# Designing a minibinder against a YqiA/YcfP family hydrolase

How does a small protein grip a surface that mixes greasy side chains, charges of both signs and exposed backbone? Burying the greasy parts is favorable, but each polar group that loses its water needs a new partner. That is the problem posed by a patch of loops and helices on our target, a YqiA/YcfP family alpha/beta fold hydrolase from Croceibacter atlanticus.

Target sequence: MNILYLHGLDSSLSEEKLEVLKPHGNIFYPQLDYRENSNCLDYVLKQYKDLKFHAIIGSSMGGFLGYHISNALNAPALLFNPALAYRTVHQDMRLIINDKPNYKSLILGAKDTVVTPVSTLDFVSHHINSKTNFSIKIRQELEHRIPVNIFEEEVKIFFNQVITTNK

Starting binder, 82 residues: SMEEEYFEKPEKFEEFVEDMKKDDELFEKFKEFIYENLPVDEDVKKRVEKMNVEELVENIRPYLGLGVLRKAVKFYRKYKGQ

Computed backbone of the complex, before any changes:
Amino acid sequence: MNILYLHGLDSSLSEEKLEVLKPHGNIFYPQLDYRENSNCLDYVLKQYKDLKFHAIIGSSMGGFLGYHISNALNAPALLFNPALAYRTVHQDMRLIINDKPNYKSLILGAKDTVVTPVSTLDFVSHHINSKTNFSIKIRQELEHRIPVNIFEEEVKIFFNQVITTNK
Amino acid sequence: SMEEEYFEKPEKFEEFVEDMKKDDELFEKFKEFIYENLPVDEDVKKRVEKMNVEELVENIRPYLGLGVLRKAVKFYRKYKGQ
């Protein structure tokens, strides 16, 4: 499997989280400067235009980007505290047509004060009739940053789901 | 901003969607608004031109709250006789 990981604002994929992902396939985790590049969507799509991705994983700003890349590539996505409704750093977007059903697993922190679960649930409520099949989990202990143990747990669940549905 | 939040309220957005179903000129103007504020390739534009209101709306919902759609509030308010 080819797996795209998208980090959040001013962040990167930690070595511990990379080790969690490696058993599941080939991991692509570009370093993105959302502040200096307002067109990160196009950058990622052009950089990997010749690759087929089987899974998209993202956090915060990378969850926002991963949401749209999942639609563009028709790939399942695992999104942690995705900044879907509002972002503090501007990103240019192109219109992406979602032609096929896709799966998105959203993991929301009940204690997240940066990307609130209320704002994310409100966003999703406007997409009930979309071609996206949503799985939404609110974790009561979870804040904005995702501890490695929770990341590992949700990653294992996600890939088990992806393998089972893809046959 | 307050204008972006106003447009994103479920009841106001659904009202706008229903208006487009009843008003072909409004729907065409909104498509022009989309083309001016979101980059689209010619192939994507051809696909959008074949869409009904519901199909277009389903594809643009992820962009609500983006800076490019901040102007959508002004567009909708002009339509409502503001």

All structures and binding outcomes here come from computation, and none from measurement. Each round mutates the parent sequence, meaning the best design so far, and is judged against it.

## Round 1: P39K

What happens when P39K puts lysine in place of a binder loop proline? Predicted affinity rises sharply, and the mutation is carried forward.

The starting design has no reliable placement on the target. Now Lys39 pairs its backbone with those of target Met93 and Leu95, hydrogen-bonds to Asn39, forms a salt bridge with Asp42 and lies against Arg94 despite their like charges. Proline lacks an amide hydrogen and restricts the chain, so its removal may be what permits the pairing.

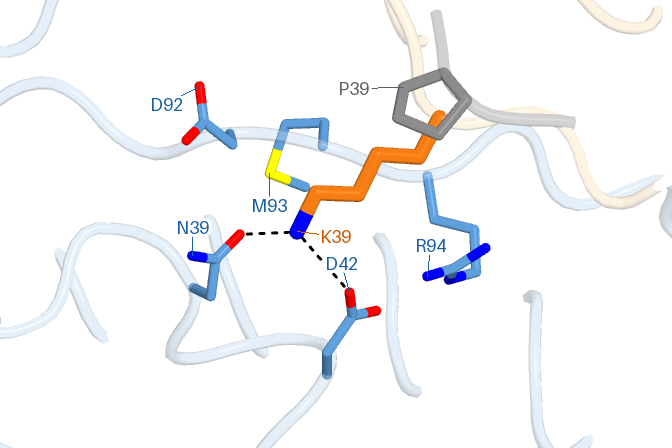
P39K beside target Asn39, Asp42, Met93 and Arg94, with the old side chain gray, the new one orange and target residues blue. In every panel, a dashed line is a polar contact in that particular model; the discussion ignores those that don't recur across predictions.

## Round 2: D41S

Does D41S, which removes a charge from the same loop, matter? It is predicted to be tolerated, and the parent sequence stays.

Binder Asp41 forms a salt bridge with target Arg94, whereas serine only grazes it. The bridge seems to add little, perhaps because water competes well for both charges.

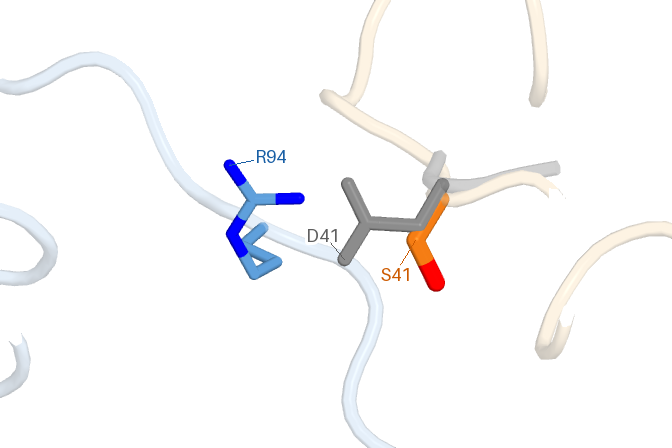
D41S next to target Arg94.

## Round 3: K39H

What if K39H exchanges the new lysine for histidine? Predicted binding is about the same, so lysine remains.

Histidine gives up the links to target Asn39 and Asp42, adds a hydrogen bond to Arg94 and preserves the pairing with Met93 and Leu95. This suggests that the backbone matters more here than the positive charge.

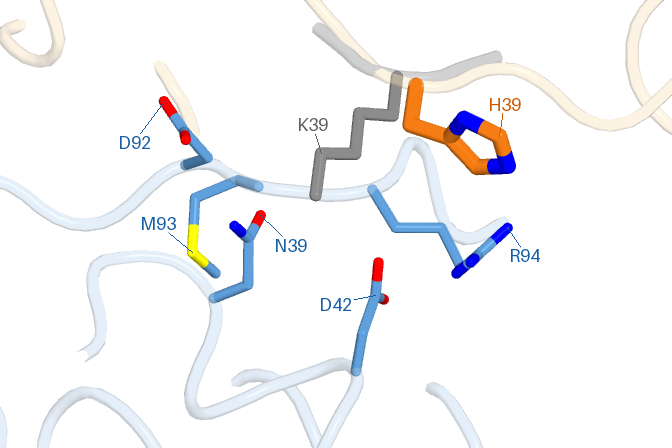
K39H among target Asn39, Asp42, Met93 and Arg94.

## Round 4: L64Y

How does an aromatic ring fare in another binder loop, through L64Y? Predicted affinity hardly moves, and the mutation is left behind.

Leu64 has no consistent contact with the target, while tyrosine rests against target Phe123 and His126. A new contact need not bring a net gain.

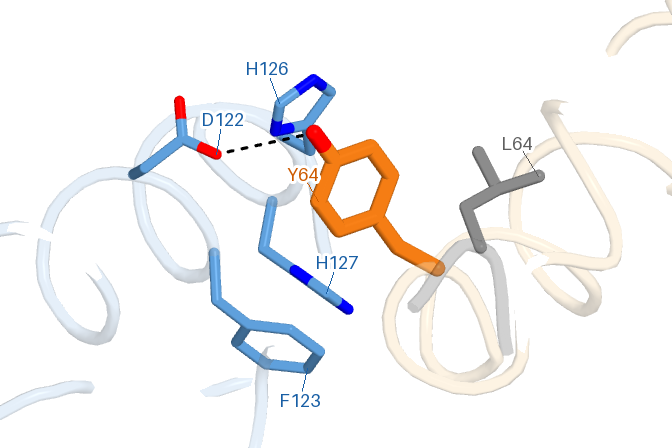
L64Y with target Asp122, Phe123, His126 and His127.

## Round 5: F7M

And if F7M trades a ring for a flexible chain in the binder's first helix? The variant is comparable by the score, so the parent sequence stands.

Phe7 only brushes target Asp122, and methionine makes no lasting contact. There is apparently little to lose at this stage.

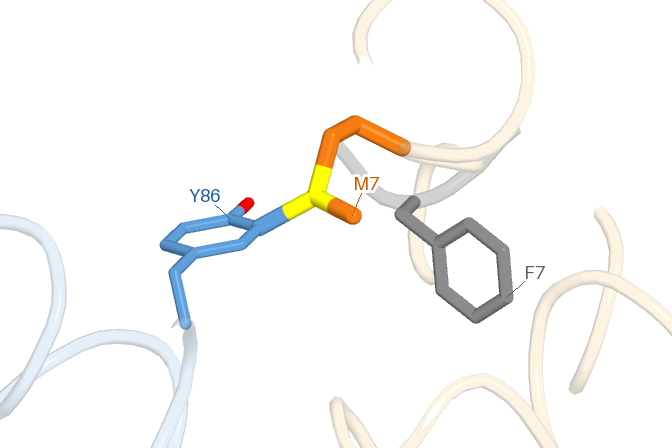
F7M near target Tyr86, with the old binder laid onto the new pose.

## Round 6: E8Q and M51G

What comes of combining E8Q, in the first helix, with M51G, in a loop? The pair is predicted to be severely damaging and is discarded.

In the parent sequence, Glu8 skims target Asp122 and His126, and Met51 leans on target Ile97. The variant cannot be placed with confidence at all. Glycine removes a hydrophobic side chain and loosens the backbone, a plausible cause, but the mutations are not tested separately.

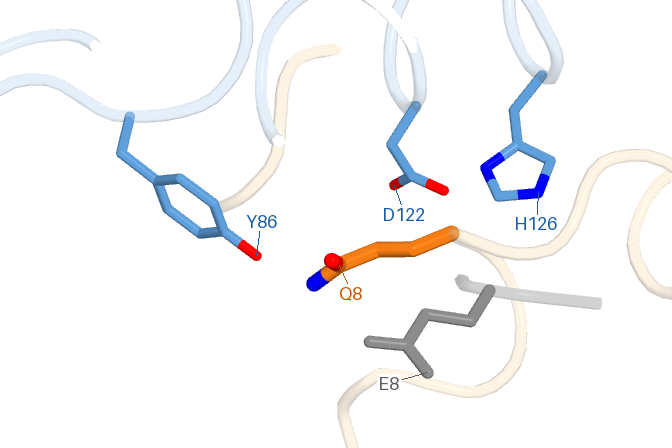
E8Q near target Tyr86, Asp122 and His126, with the variant laid onto the earlier design's pose.

## Round 7: F16L

What does F16L, a smaller hydrophobic residue in the first helix, do? It is expected to enhance affinity, and it joins the parent sequence.

Neither side chain steadily touches the target. Elsewhere, binder Tyr6 settles against target Ala85, Asp122 and Phe123, while binder Asn59 loses its hydrogen bond to the target's Asn98 backbone and binder Leu66 leaves target Met93. The effect is presumably indirect, perhaps a shift in how the helix sits.

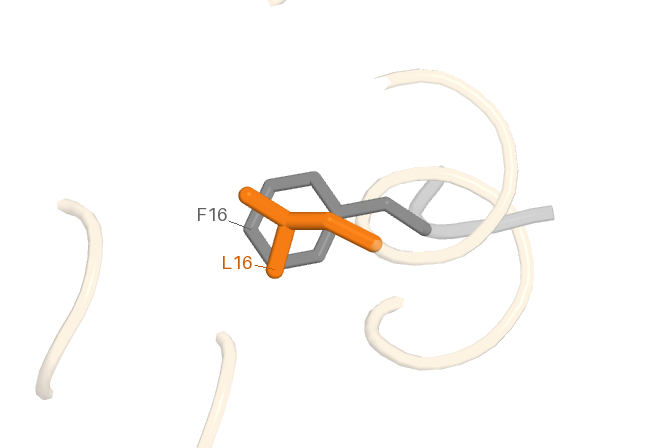
F16L, with no target residue close enough to be drawn.

## Round 8: K46E

Does reversing a charge in the third helix, with K46E, make a difference? Predicted affinity is essentially unchanged, and Lys46 is retained.

Neither lysine nor glutamate holds a contact with the target, which probably explains the indifference.

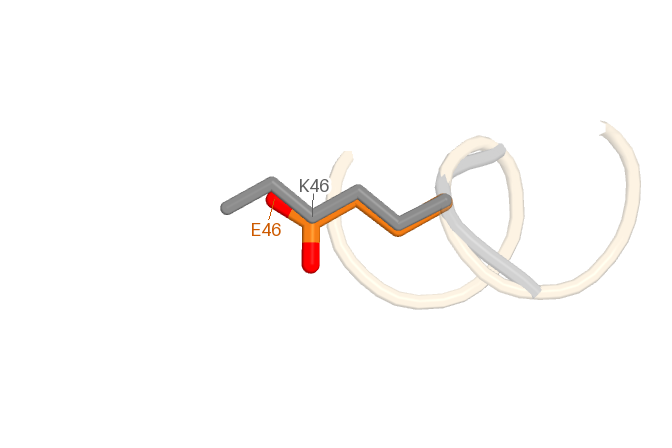
K46E, with no target residue within drawing range.

## Round 9: Y6A and P62K

How do Y6A in the first helix and P62K in the fourth fare together? Predicted binding is much weaker, so neither is kept.

Alanine forfeits tyrosine's packing against target Ala85, Asp122 and Phe123. Lys62 still lies against target His127, but its backbone hydrogen bond moves there from His68. Binder Phe7 also leaves target Val118 and Asp122, and binder Arg61 loses its bond to the target's His126 backbone. Either mutation could drive this broad loosening.

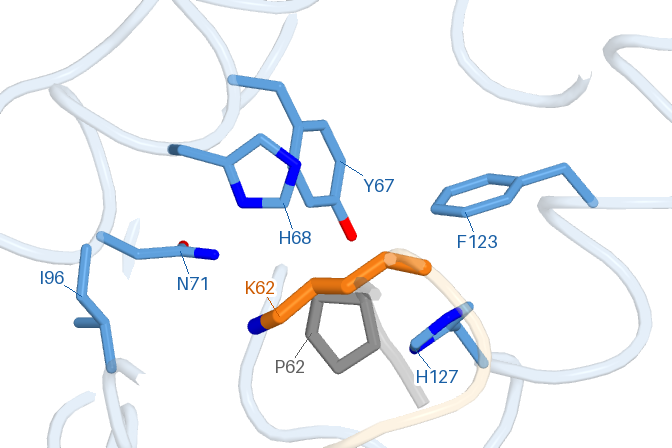
P62K with target Tyr67, His68, Phe123 and His127.

## Round 10: R61Q

What follows when R61Q puts a shorter, neutral residue in the fourth helix? Predicted affinity falls, and arginine stays.

Glutamine keeps the contacts with target His127 but lacks arginine's hydrogen bond to the His126 backbone. Binder Phe7 and Pro10 also come away from target Asp122 and His126, respectively, and binder Pro62 loses its bond to target His68. Arginine's long reach may steady this whole region.

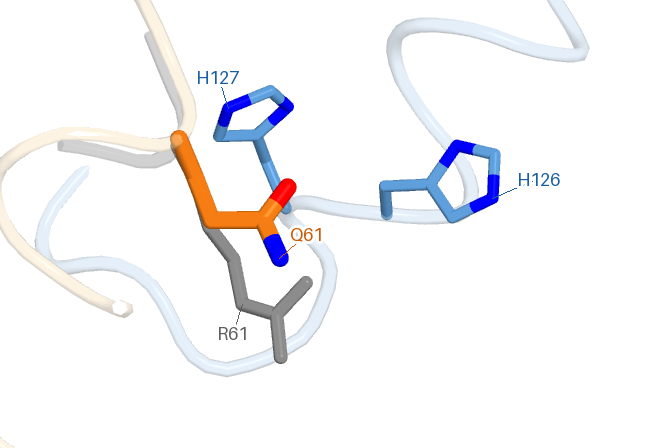
R61Q beside target His126 and His127.

## Round 11: M51L and L64I

What about exchanging hydrophobic loop residues through M51L and L64I? The variant is far inferior by the score and is dropped.

Leu51 scarcely reaches target Ile97, where methionine packs, while position 64 grazes target Phe123 either way. Binder Asn59 regains its bond to target Asn98, but binder Tyr6 loses target Ala85 and Asp122, and binder Phe7 loses target Val118. Suspicion again falls on replacing Met51, though isoleucine's branching could also disturb its loop.

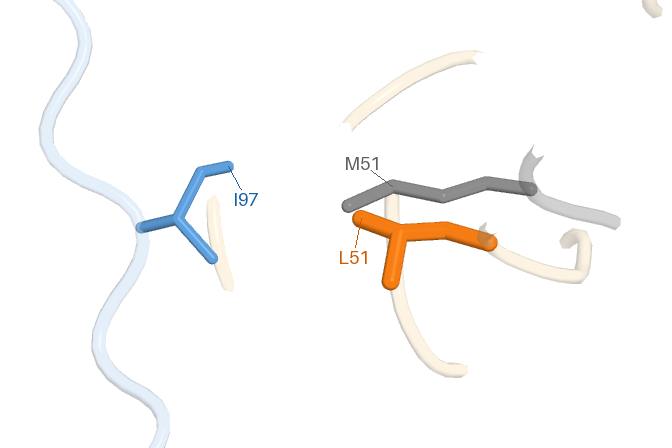
M51L next to target Ile97.

## Round 12: L66V

Does shortening a side chain in the fifth helix, with L66V, change anything? Predicted binding holds level, and the parent sequence is unchanged.

Both residues bond to target Ala85 backbone to backbone. Binder Glu58 and Asn59 gain contacts with target Ser130 and Asn98, respectively, while binder Tyr6 loses its packing. Either these changes offset each other, or that packing matters less than earlier rounds suggest.

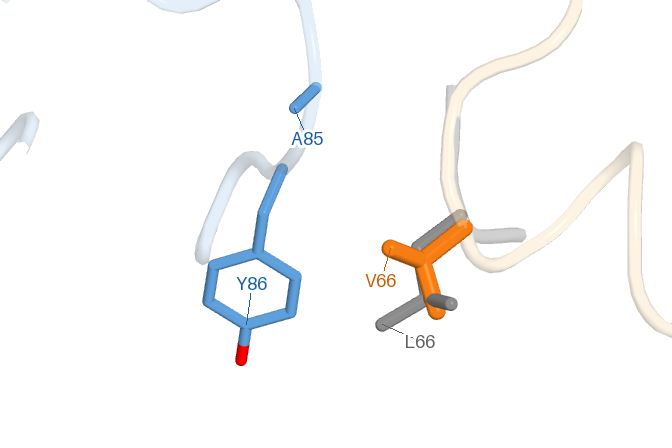
L66V beside target Ala85 and Tyr86.

## Round 13: F7L and P10R

What results from placing both F7L and P10R in the first helix? Predicted binding is stronger, and both are carried forward.

Leu7 keeps contact with target Asp122 but not Val118. Arg10 rests on target His126, as proline does, and adds a salt bridge to Asp122. Binder Glu3 now meets target Val118, and binder Tyr6 meets target Ser119 and hydrogen-bonds to Asp122, although binder Arg61 loses its backbone bond to target His127. Removing proline may let the helix seat better, but neither mutation can claim the gain alone.

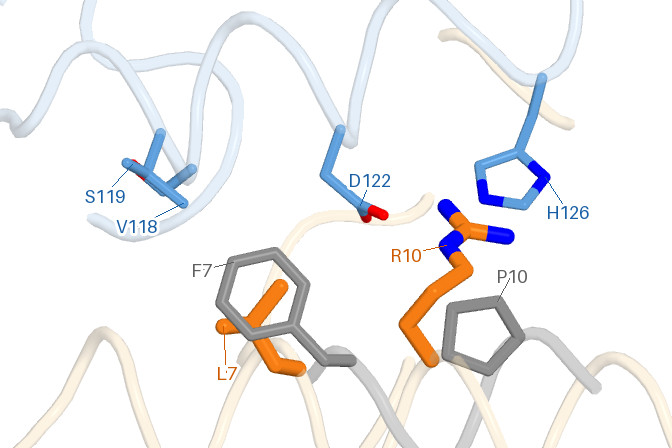
P10R and F7L with target Val118, Ser119, Asp122 and His126.

## Round 14: P62A

How does the fourth helix respond to P62A? The mutation is predicted to be tolerated, without gain, so proline remains.

Alanine preserves both the packing against target Tyr67 and the backbone bond to His68, so the proline ring seems dispensable. Binder Arg10 loses its salt bridge to target Asp122, which cautions against crediting the previous round to that bridge.

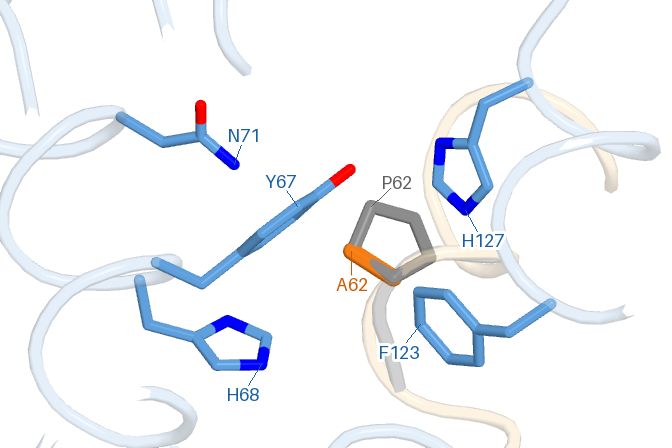
P62A with target Tyr67, His68, Phe123 and His127.

## Round 15: K39E

What if K39E makes the loop lysine an acid? Predicted affinity stays about where it is, and lysine is kept.

Glutamate loses the links to target Asn39 and Asp42, yet still lies against Arg94 and pairs with the Met93 and Leu95 backbones. Lysine, histidine and glutamate all share that pairing, so it is the likeliest source of the gain over proline.

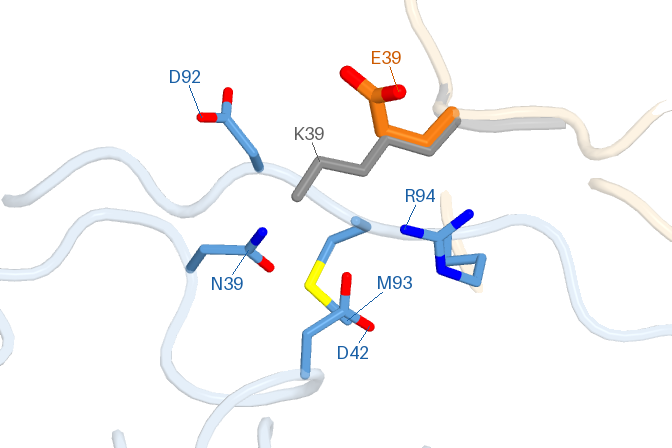
K39E among target Asn39, Asp42, Met93 and Arg94.

## What does this target want from a binder?

The best design carries F7L, P10R, F16L and P39K. It is far superior to the start by the score, and its interface is confidently predicted.

Final sequence: SMEEEYLEKREKFEELVEDMKKDDELFEKFKEFIYENLKVDEDVKKRVEKMNVEELVENIRPYLGLGVLRKAVKFYRKYKGQ

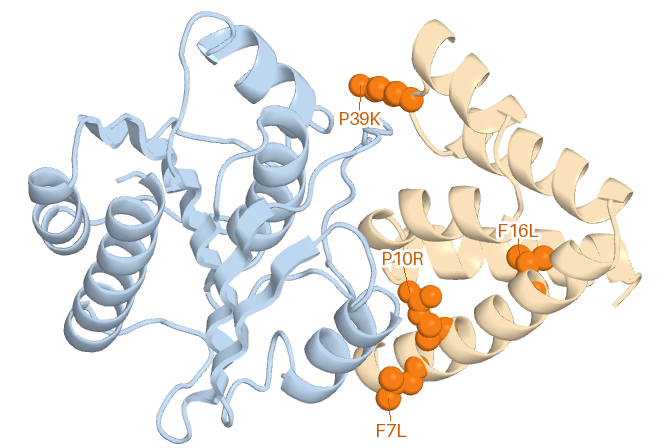
The final complex, with the target pale blue, the binder pale orange and side chains that differ from the start as orange spheres.

Above all, the predictions favor a binder loop that pairs its backbone with target Met93 and Leu95. Binder position 39 accepts either charge, but proline is best avoided. Nearby, binder Leu38, Val40, Val44, Met51 and Tyr63 cover the hydrophobic stretch of target Met93, Leu95 and Ile97. Methionine is the prudent choice at 51, although its replacements are only tested alongside other mutations.

Along the target's helices, the predictions favor arginine over glutamine at binder position 61, apparently to reach the target's His126 backbone, and proline or alanine at 62, bonded to target His68. In the binder's first helix they favor Leu16, away from the interface, and Leu7 together with Arg10. Aromatic Tyr6 is worth keeping, and Y6A combined with P62K is worth avoiding. Individual salt bridges appear to count for less than backbone hydrogen bonds and well-fitted hydrophobic side chains.